# Side-chain swaps in a nanobody against a Bacteroidales dehydratase

The target was 3-hydroxyacyl-ACP dehydratase from Bacteroidales.

Target sequence: MLLNSYFEITNKVATDDGFRYSVKLNPDHEVYKGHFPGMPVCPGVCSTQMIRECIQEATGVKLLISELKQVKFSSLITPNENPNLDIVFSLSDEGDSYKTKCTIESGDTTFLTLKGELKKMQ

Starting nanobody, numbered sequentially rather than by an antibody scheme: QVQLVESGGGLVQAGGSLRLSCTASGRISDQFLFAWFRQAPGKEREFLATVLDNSGRAYYMDSVKGRFTISRDKGKNTVYLQMDSLKPEDTAVYYCTAADFGYLDFDYWGQGTQVTVSS

Predicted complex (target, then binder):
């Protein structure tokens, strides 16, 4: 669980087909100890878990990433320089799952784009 | 999968400059992050700089900021470290390394190139 440890949600806004979540990263999180002394860098797997946790918060449904059709990392997230991010996603309810398209961005910088599917648990 | 070969090390006077090169071969894509580390005698390996994206955005540790410049030439699959205003404390073996963005585990390392800065 990364929420309230690795990051916190600071705002949520509904969009036409999904949500925009504003988050603040914790640059002092212990995950960064192995990812460059003095320069925290977000691993891509933490970014995908953060997306899943935001979608869980938005839907109220426990989710597991069942498929990643596309994940493109366009720029490295550095929490000291980019502590505030927007996670923008769309959702399509497929019954047993959600299909999603998601970006992580800050201002004009896109860090990650993702297309995938999350299975509903329980 | 990815092989890295450094070159350009050598002996230089304090205040001088060197340009290190790292040529990458194998399964290379824009989903790989390249970085430079160094290891001075008796010290732990130290991160120096990384290219953050294809637009030239880069990050530097304070010890080298303003003196060192990292860059990437995608056409030649080569990453450079331009080192200016060199000091004796910059004496070390310099390593090029690569990681995929997903895990940021630097799994690919060159053999290293020696840089010696005399006073």
């Amino acid at each position: 669980m990364l929420l309230n440890s690795y990051f916190e949600i600071t705002n949520k806004v509904a969009t036409d087909d999904g949500f925009r979540y504003s988050v603040k990263l914790n640059p002092d999180h212990e995950v960064y100890k192995g990812h460059f002394p003095g320069m925290p860098v977000c691993p891509g797997v933490c970014s995908t878990q953060m997306i899943r946790e935001c979608i869980q918060e938005a839907t109220g449904v426990k989710l597991l990433i069942s498929e990643l059709k596309q994940v493109k990392f366009s720029s490295l997230i550095t929490p000291n320089e980019n502590p505030n991010l927007d996670i923008v996603f769309s959702l399509s309810d497929e019954g047993d799952s959600y299909k999603t398209k998601c970006t992580i961005e800050s201002g004009d910088t896109t860090f990650l784009t993702l297309k995938g599917e999350l299975k509903k648990m329980q | 999968q990815v092989q890295l070969v450094e070159s350009g090390g050598g002996l230089v006077q304090a205040g001088g400059s060197l340009r290190l090169s790292c040529t990458a071969s194998g399964r290379i894509s824009d989903q790989f992050l390249f970085a430079w580390f160094r290891q001075a005698p008796g010290k732990e390996r130290e991160f120096l700089a990384t290219v953050l994206d294809n637009s030239g955005r880069a990050y530097y540790m304070d010890s080298v900021k303003g003196r060192f410049t990292i860059s990437r030439d995608k056409g030649k699959n080569t990453v450079y470290l331009q080192m200016d205003s060199l000091k004796p404390e910059d004496t070390a073996v310099y390593y090029c390394t690569a990681a995929d963005f997903g895990y940021l585990d630097f799994d690919y390392w060159g053999q290293g190139t020696q840089v010696t800065v005399s006073s």

All structures and effects on binding described here were predicted by a model, and none was measured at the bench.

1. The first candidate carried G102M in CDR3, where the glycine had made main-chain hydrogen bonds to the backbone of target G44 and V45. Predicted affinity increased greatly over the starting design, and this candidate became the reference, the design to beat. M102 kept those bonds and laid its side chain against target G44, V45, T48, V71 and F73. It probably filled a largely nonpolar space that glycine had left empty.

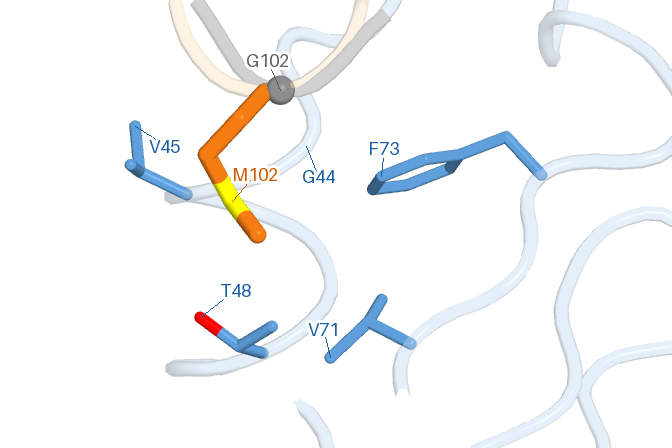
G102M beside target G44, V45, T48, V71 and F73, with the old side chain in gray, the new one in orange and target residues in blue. Here and below, any dashes link polar atoms that lie close in one sampled model; the discussion ignores those that don't recur across predictions.

2. In CDR1, L33P replaced a leucine that rested against target F36 and L76. The modelled interaction got much weaker, and the leucine stayed. P33 only grazed L76, and hydrogen bonds were lost from binder D53 to target S75 and from binder R57 to target T78 and the L76 backbone. Proline's short reach and constrained backbone may have both removed nonpolar contact and distorted the loop.

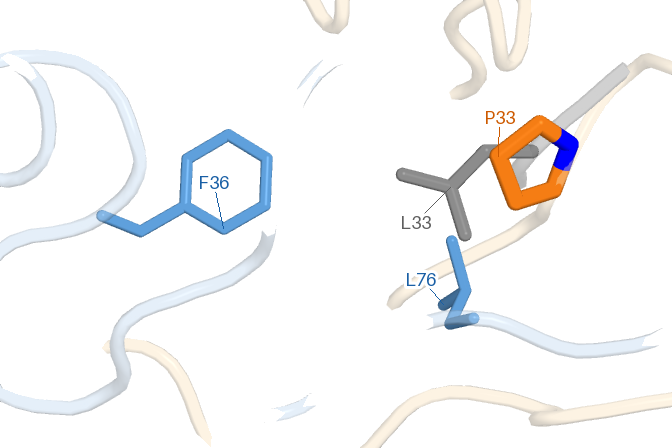
The L33P swap, shown with target F36 and L76.

3. L104R put a long, positively charged side chain in CDR3, where leucine had nestled among target H35, V41 and P43. This candidate was far less likely to bind, by the model, and was dropped. The arginine could not be placed reliably, so its contacts were unknown. A plausible reading is that this mostly nonpolar patch could not accommodate its charge or length.

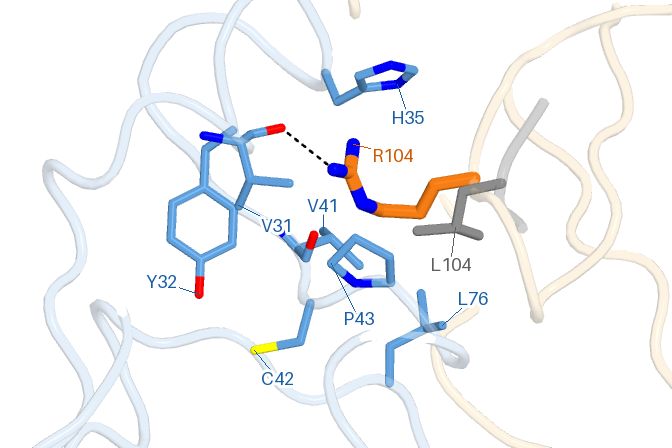
L104R amid target residues including H35, V41, C42 and P43.

4. Next came F101L, at a CDR3 phenylalanine that touched target F73 and L76 and shared a backbone hydrogen bond with target G44. Predicted affinity was essentially unchanged, so the reference stood. L101 held on to G44 and F73 but not L76. Binder A35 and F37 gained contact with target F36, while binder Q31 lost its contact with target K72 and its bond to the F73 backbone, and binder D53 its bond to target S75. Gains and losses may have cancelled.

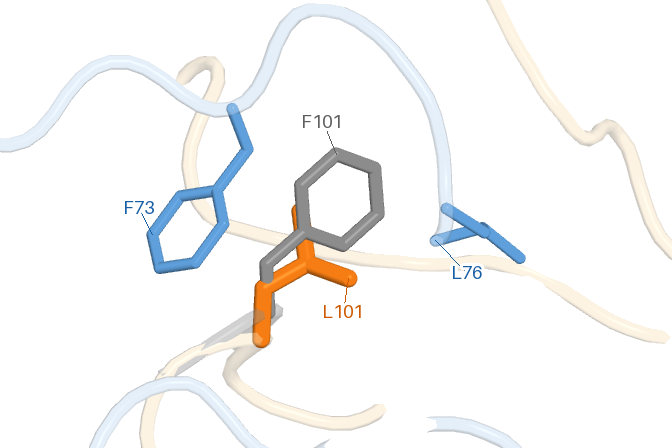
F101L next to target F73 and L76.

5. R57Y changed a CDR2 arginine that hydrogen-bonded to target S75, T78 and the L76 backbone and formed a salt bridge with target E81. The swap was computed to be neutral and was not kept. The nanobody shifted its seat, with Y57 lying against S75 and L76. Binder L52 and Y59 made new contacts, including a hydrogen bond from Y59 to E81, while binder Q31 and L33 gave some up. The arginine's polar network was apparently replaceable.

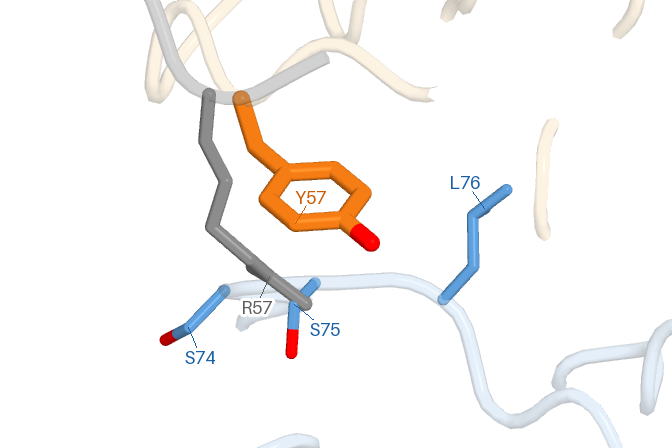
R57Y with target S74, S75 and L76, the old binder superposed on the new pose.

6. L33F placed an aromatic ring where the binder's leucine met target F36 and L76. The modelled interaction was about as strong as before, leaving the reference in place. F33 retained L76, and binder Y59, M61 and F101 picked up contacts with target E81, G38 and S75, respectively. The same D53 and R57 hydrogen bonds disappeared as with proline, which suggests that the proline's penalty came more from poor packing or backbone strain than from those bonds.

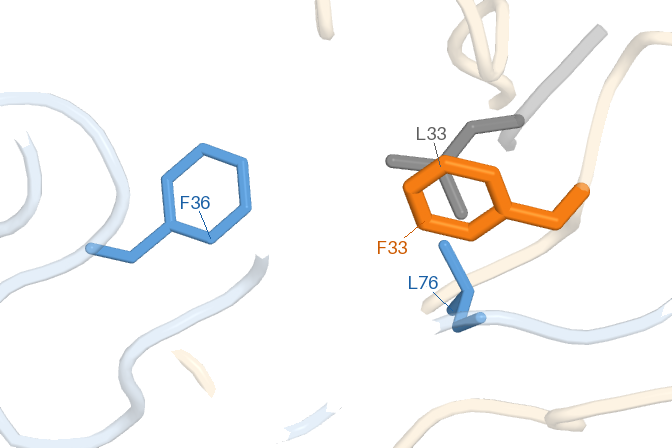
L33F alongside target F36 and L76.

7. The CDR1 swap Q31D altered a glutamine that lay along target K72 and F73 and hydrogen-bonded to the F73 backbone. The candidate was predicted to bind more weakly and was set aside. D31 kept only the contact with F73, without the hydrogen bond, and binder M102 lost touch with target T48. Aspartate is shorter and has no amide to donate a hydrogen bond, which may explain the loss. Its charge found no salt bridge with K72.

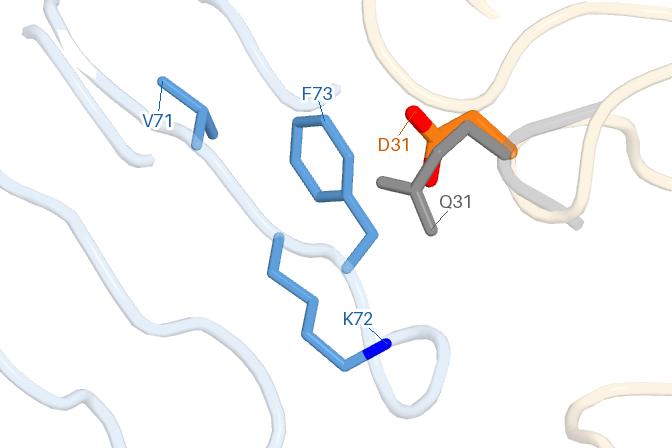
Q31D near target V71, K72 and F73.

8. L104D introduced a short, acidic residue in place of the CDR3 leucine that contacted target H35, V41 and P43. Predicted affinity decreased sharply, and the reference kept its leucine. D104 reached only P43. With both charges now heavily penalized here, the likeliest explanation was that this patch needed a nonpolar side chain and offered little to repay stripping water from a charged one.

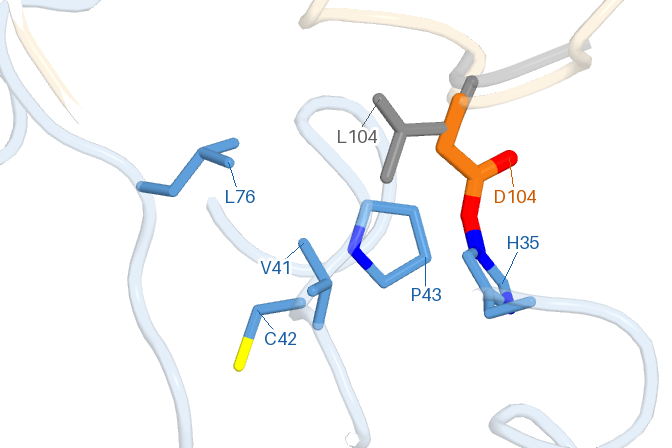
L104D with target H35, V41, C42, P43 and L76.

9. F101W enlarged the binder ring that sat against target F73 and L76. By the model, this candidate was about as likely to bind as the reference, and it went no further. W101 preserved the backbone bond to target G44 and spread across target F73, S74, S75 and L76. The wider footprint brought no computed benefit, so extra bulk seemed to be tolerated here without being useful.

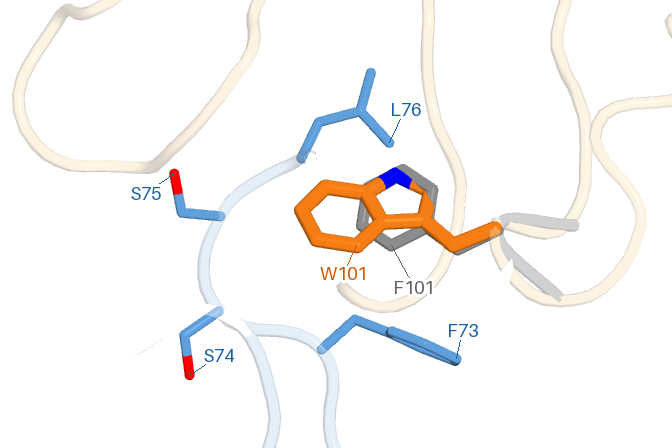
F101W beside the target stretch from F73 to L76.

10. In CDR1, F32W changed a residue that had no consistent contact with the target. The swap was computed to be favorable and joined G102M in a new reference. W32 made no lasting contact either, although binder A35 and F37 now met target F36. The larger ring might have acted indirectly by adjusting the nanobody's own packing. The contacts did not settle the matter, since the same gains had appeared in the neutral candidate 4.

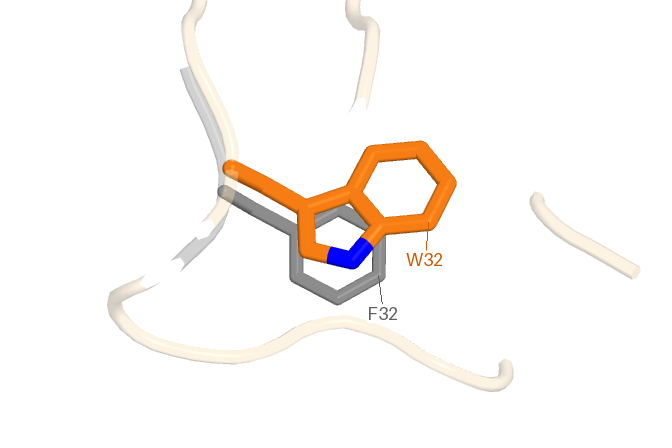
F32W, with no target residue near enough to be drawn.

11. R57K kept the positive charge at a binder position where arginine hydrogen-bonded to target S75, T78 and the L76 backbone. The modelled interaction got stronger, and the lysine was carried forward. K57 bonded only to S75. Elsewhere, binder Q31 gained a hydrogen bond to the target V71 backbone, binder L52 reached S75, and binder F47 traded target P37 for M39, while the A35 and F37 contacts with target F36 vanished. The slimmer side chain perhaps let the surrounding interface settle better, consistent with the tyrosine's hint that the arginine's bonds were dispensable.

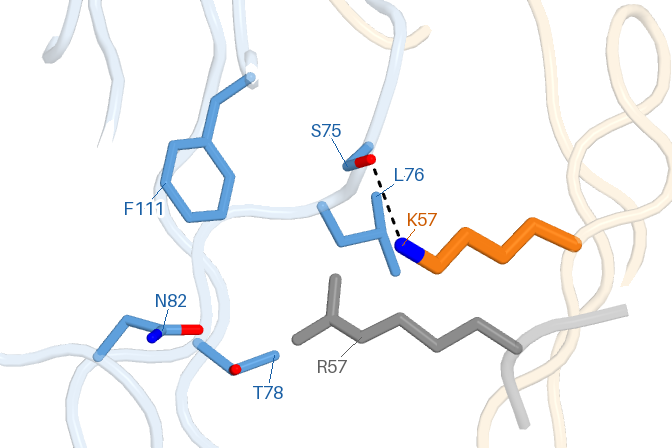
R57K among target S75, L76, T78, N82 and F111.

12. F101L was tried on the reference that now held G102M, F32W and R57K, where the phenylalanine still touched target F73 and L76. The candidate was predicted to bind more tightly and became the reference. L101 again kept the backbone bond to target G44 and the contact with F73 while releasing L76, and binder L104 lost a contact with target F36. These changes did not explain the gain. Unlike in candidate 4, however, binder Q31 lost nothing, so the intervening swaps may have let leucine fit at less cost.

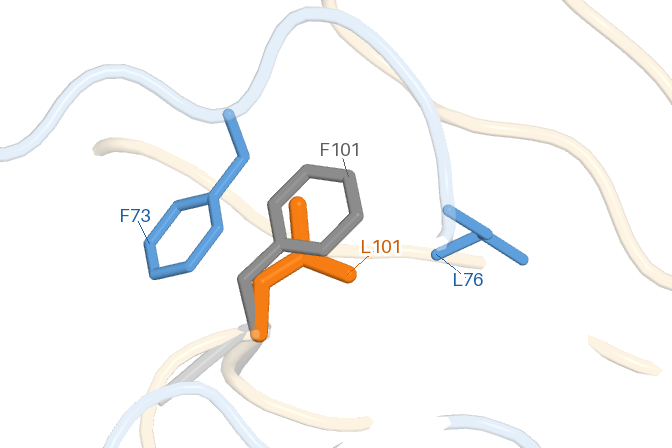
F101L in the later background, with target F73 and L76.

13. Q31N shortened the CDR1 glutamine, which by now hydrogen-bonded to the backbone of target V71 and F73 and leaned on K72 and F73. Predicted affinity hardly moved, and the glutamine was retained. N31 kept the hydrogen bonds and the F73 contact but left K72, and binder L33 slipped off target L76. Set beside the similarly sized aspartate, though on a different reference, this suggested that a neutral amide mattered more than length.

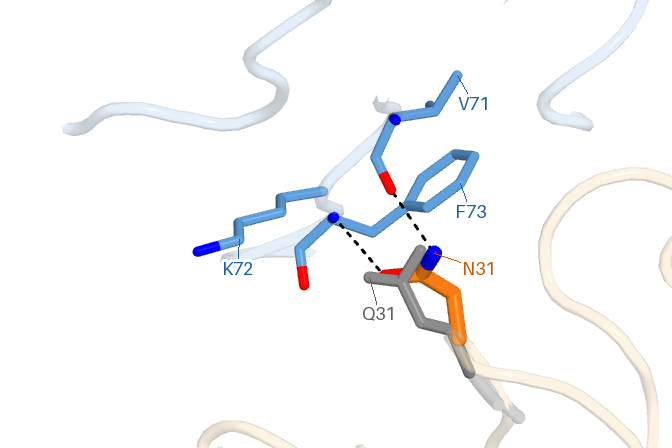
Q31N against target V71, K72 and F73.

14. In CDR2, Y59P removed a tyrosine that covered target M39 and L76 and hydrogen-bonded to the L76 backbone. The computed effect was negligible, and the swap was not adopted. P59 touched target M39, L76 and T78, while binder A35 and F37 reached target F36 and binder L52 reached target F73. In exchange, binder Q31 lost its hold on target V71 and K72, and binder K57 its bond to target S75. New nonpolar contact may have offset the missing hydrogen bonds.

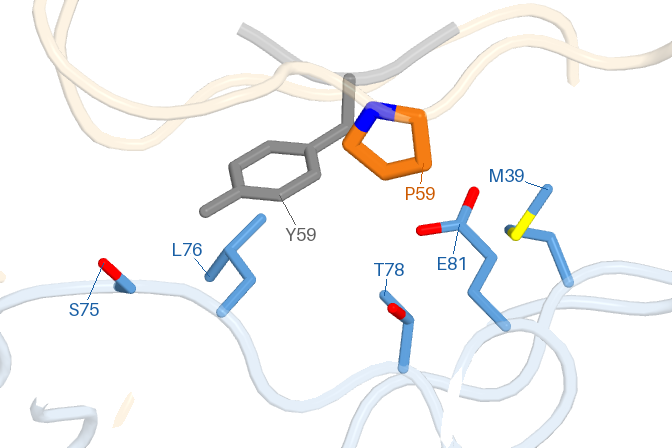
Y59P with target M39, S75, L76, T78 and E81.

15. D105V exchanged a CDR3 aspartate that only brushed target H35 for a small nonpolar residue. The modelled interaction stayed about level, and the reference was unchanged. V105 had no persistent partner on the target, so this side chain probably contributed little to the interface in either form.

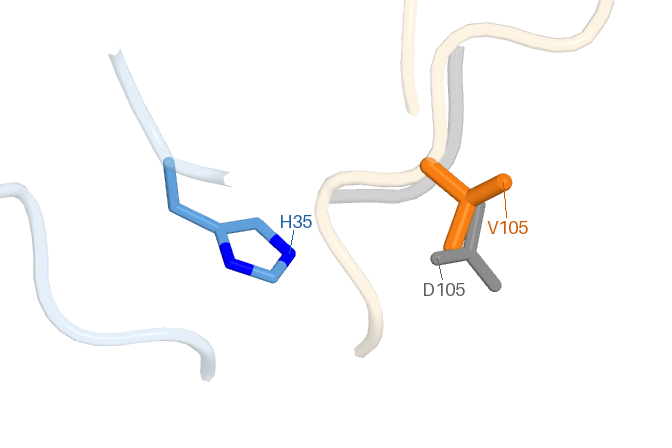
D105V and target H35.

The best design overall was candidate 12, which carried F32W, R57K, F101L and G102M and was predicted to bind far more tightly than the starting nanobody, with a confidently modelled interface.

Final sequence: QVQLVESGGGLVQAGGSLRLSCTASGRISDQWLFAWFRQAPGKEREFLATVLDNSGKAYYMDSVKGRFTISRDKGKNTVYLQMDSLKPEDTAVYYCTAADLMYLDFDYWGQGTQVTVSS

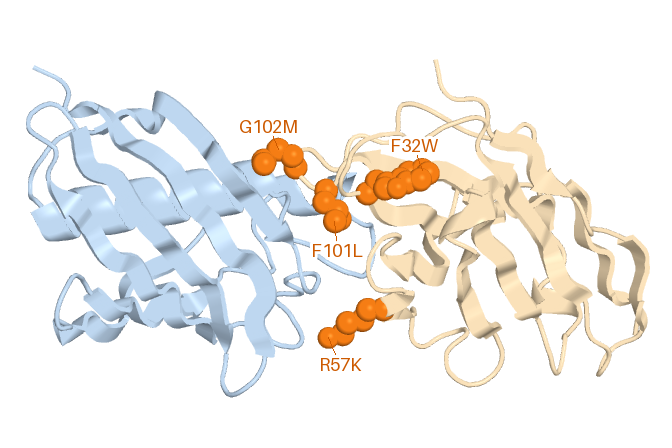
The whole final complex, with the target in pale blue, the binder in pale orange and the side chains that differ from the start as orange spheres.

Taken together, the predictions favored a CDR3 anchored through its backbone, with positions 101 and 102 bonded to target G44 and V45, and 103 and 104 to target H35. Around that anchor they favored nonpolar side chains: above all methionine at 102, reaching target V71 and F73, and leucine at 104, against target H35, V41 and P43. Position 101 accepted leucine, phenylalanine or tryptophan on target F73, with leucine pulling ahead only once W32 and K57 were present.

Outside CDR3, the model preferred an amide at binder position 31 to bond with the target's V71 to F73 strand, tryptophan at 32, leucine or phenylalanine at 33 against target L76, and lysine at 57 beside target S75. Positions 59 and 105 tolerated the single swap tried at each. The changes to avoid, by these predictions, were either charge at 104, proline at 33 and aspartate at 31.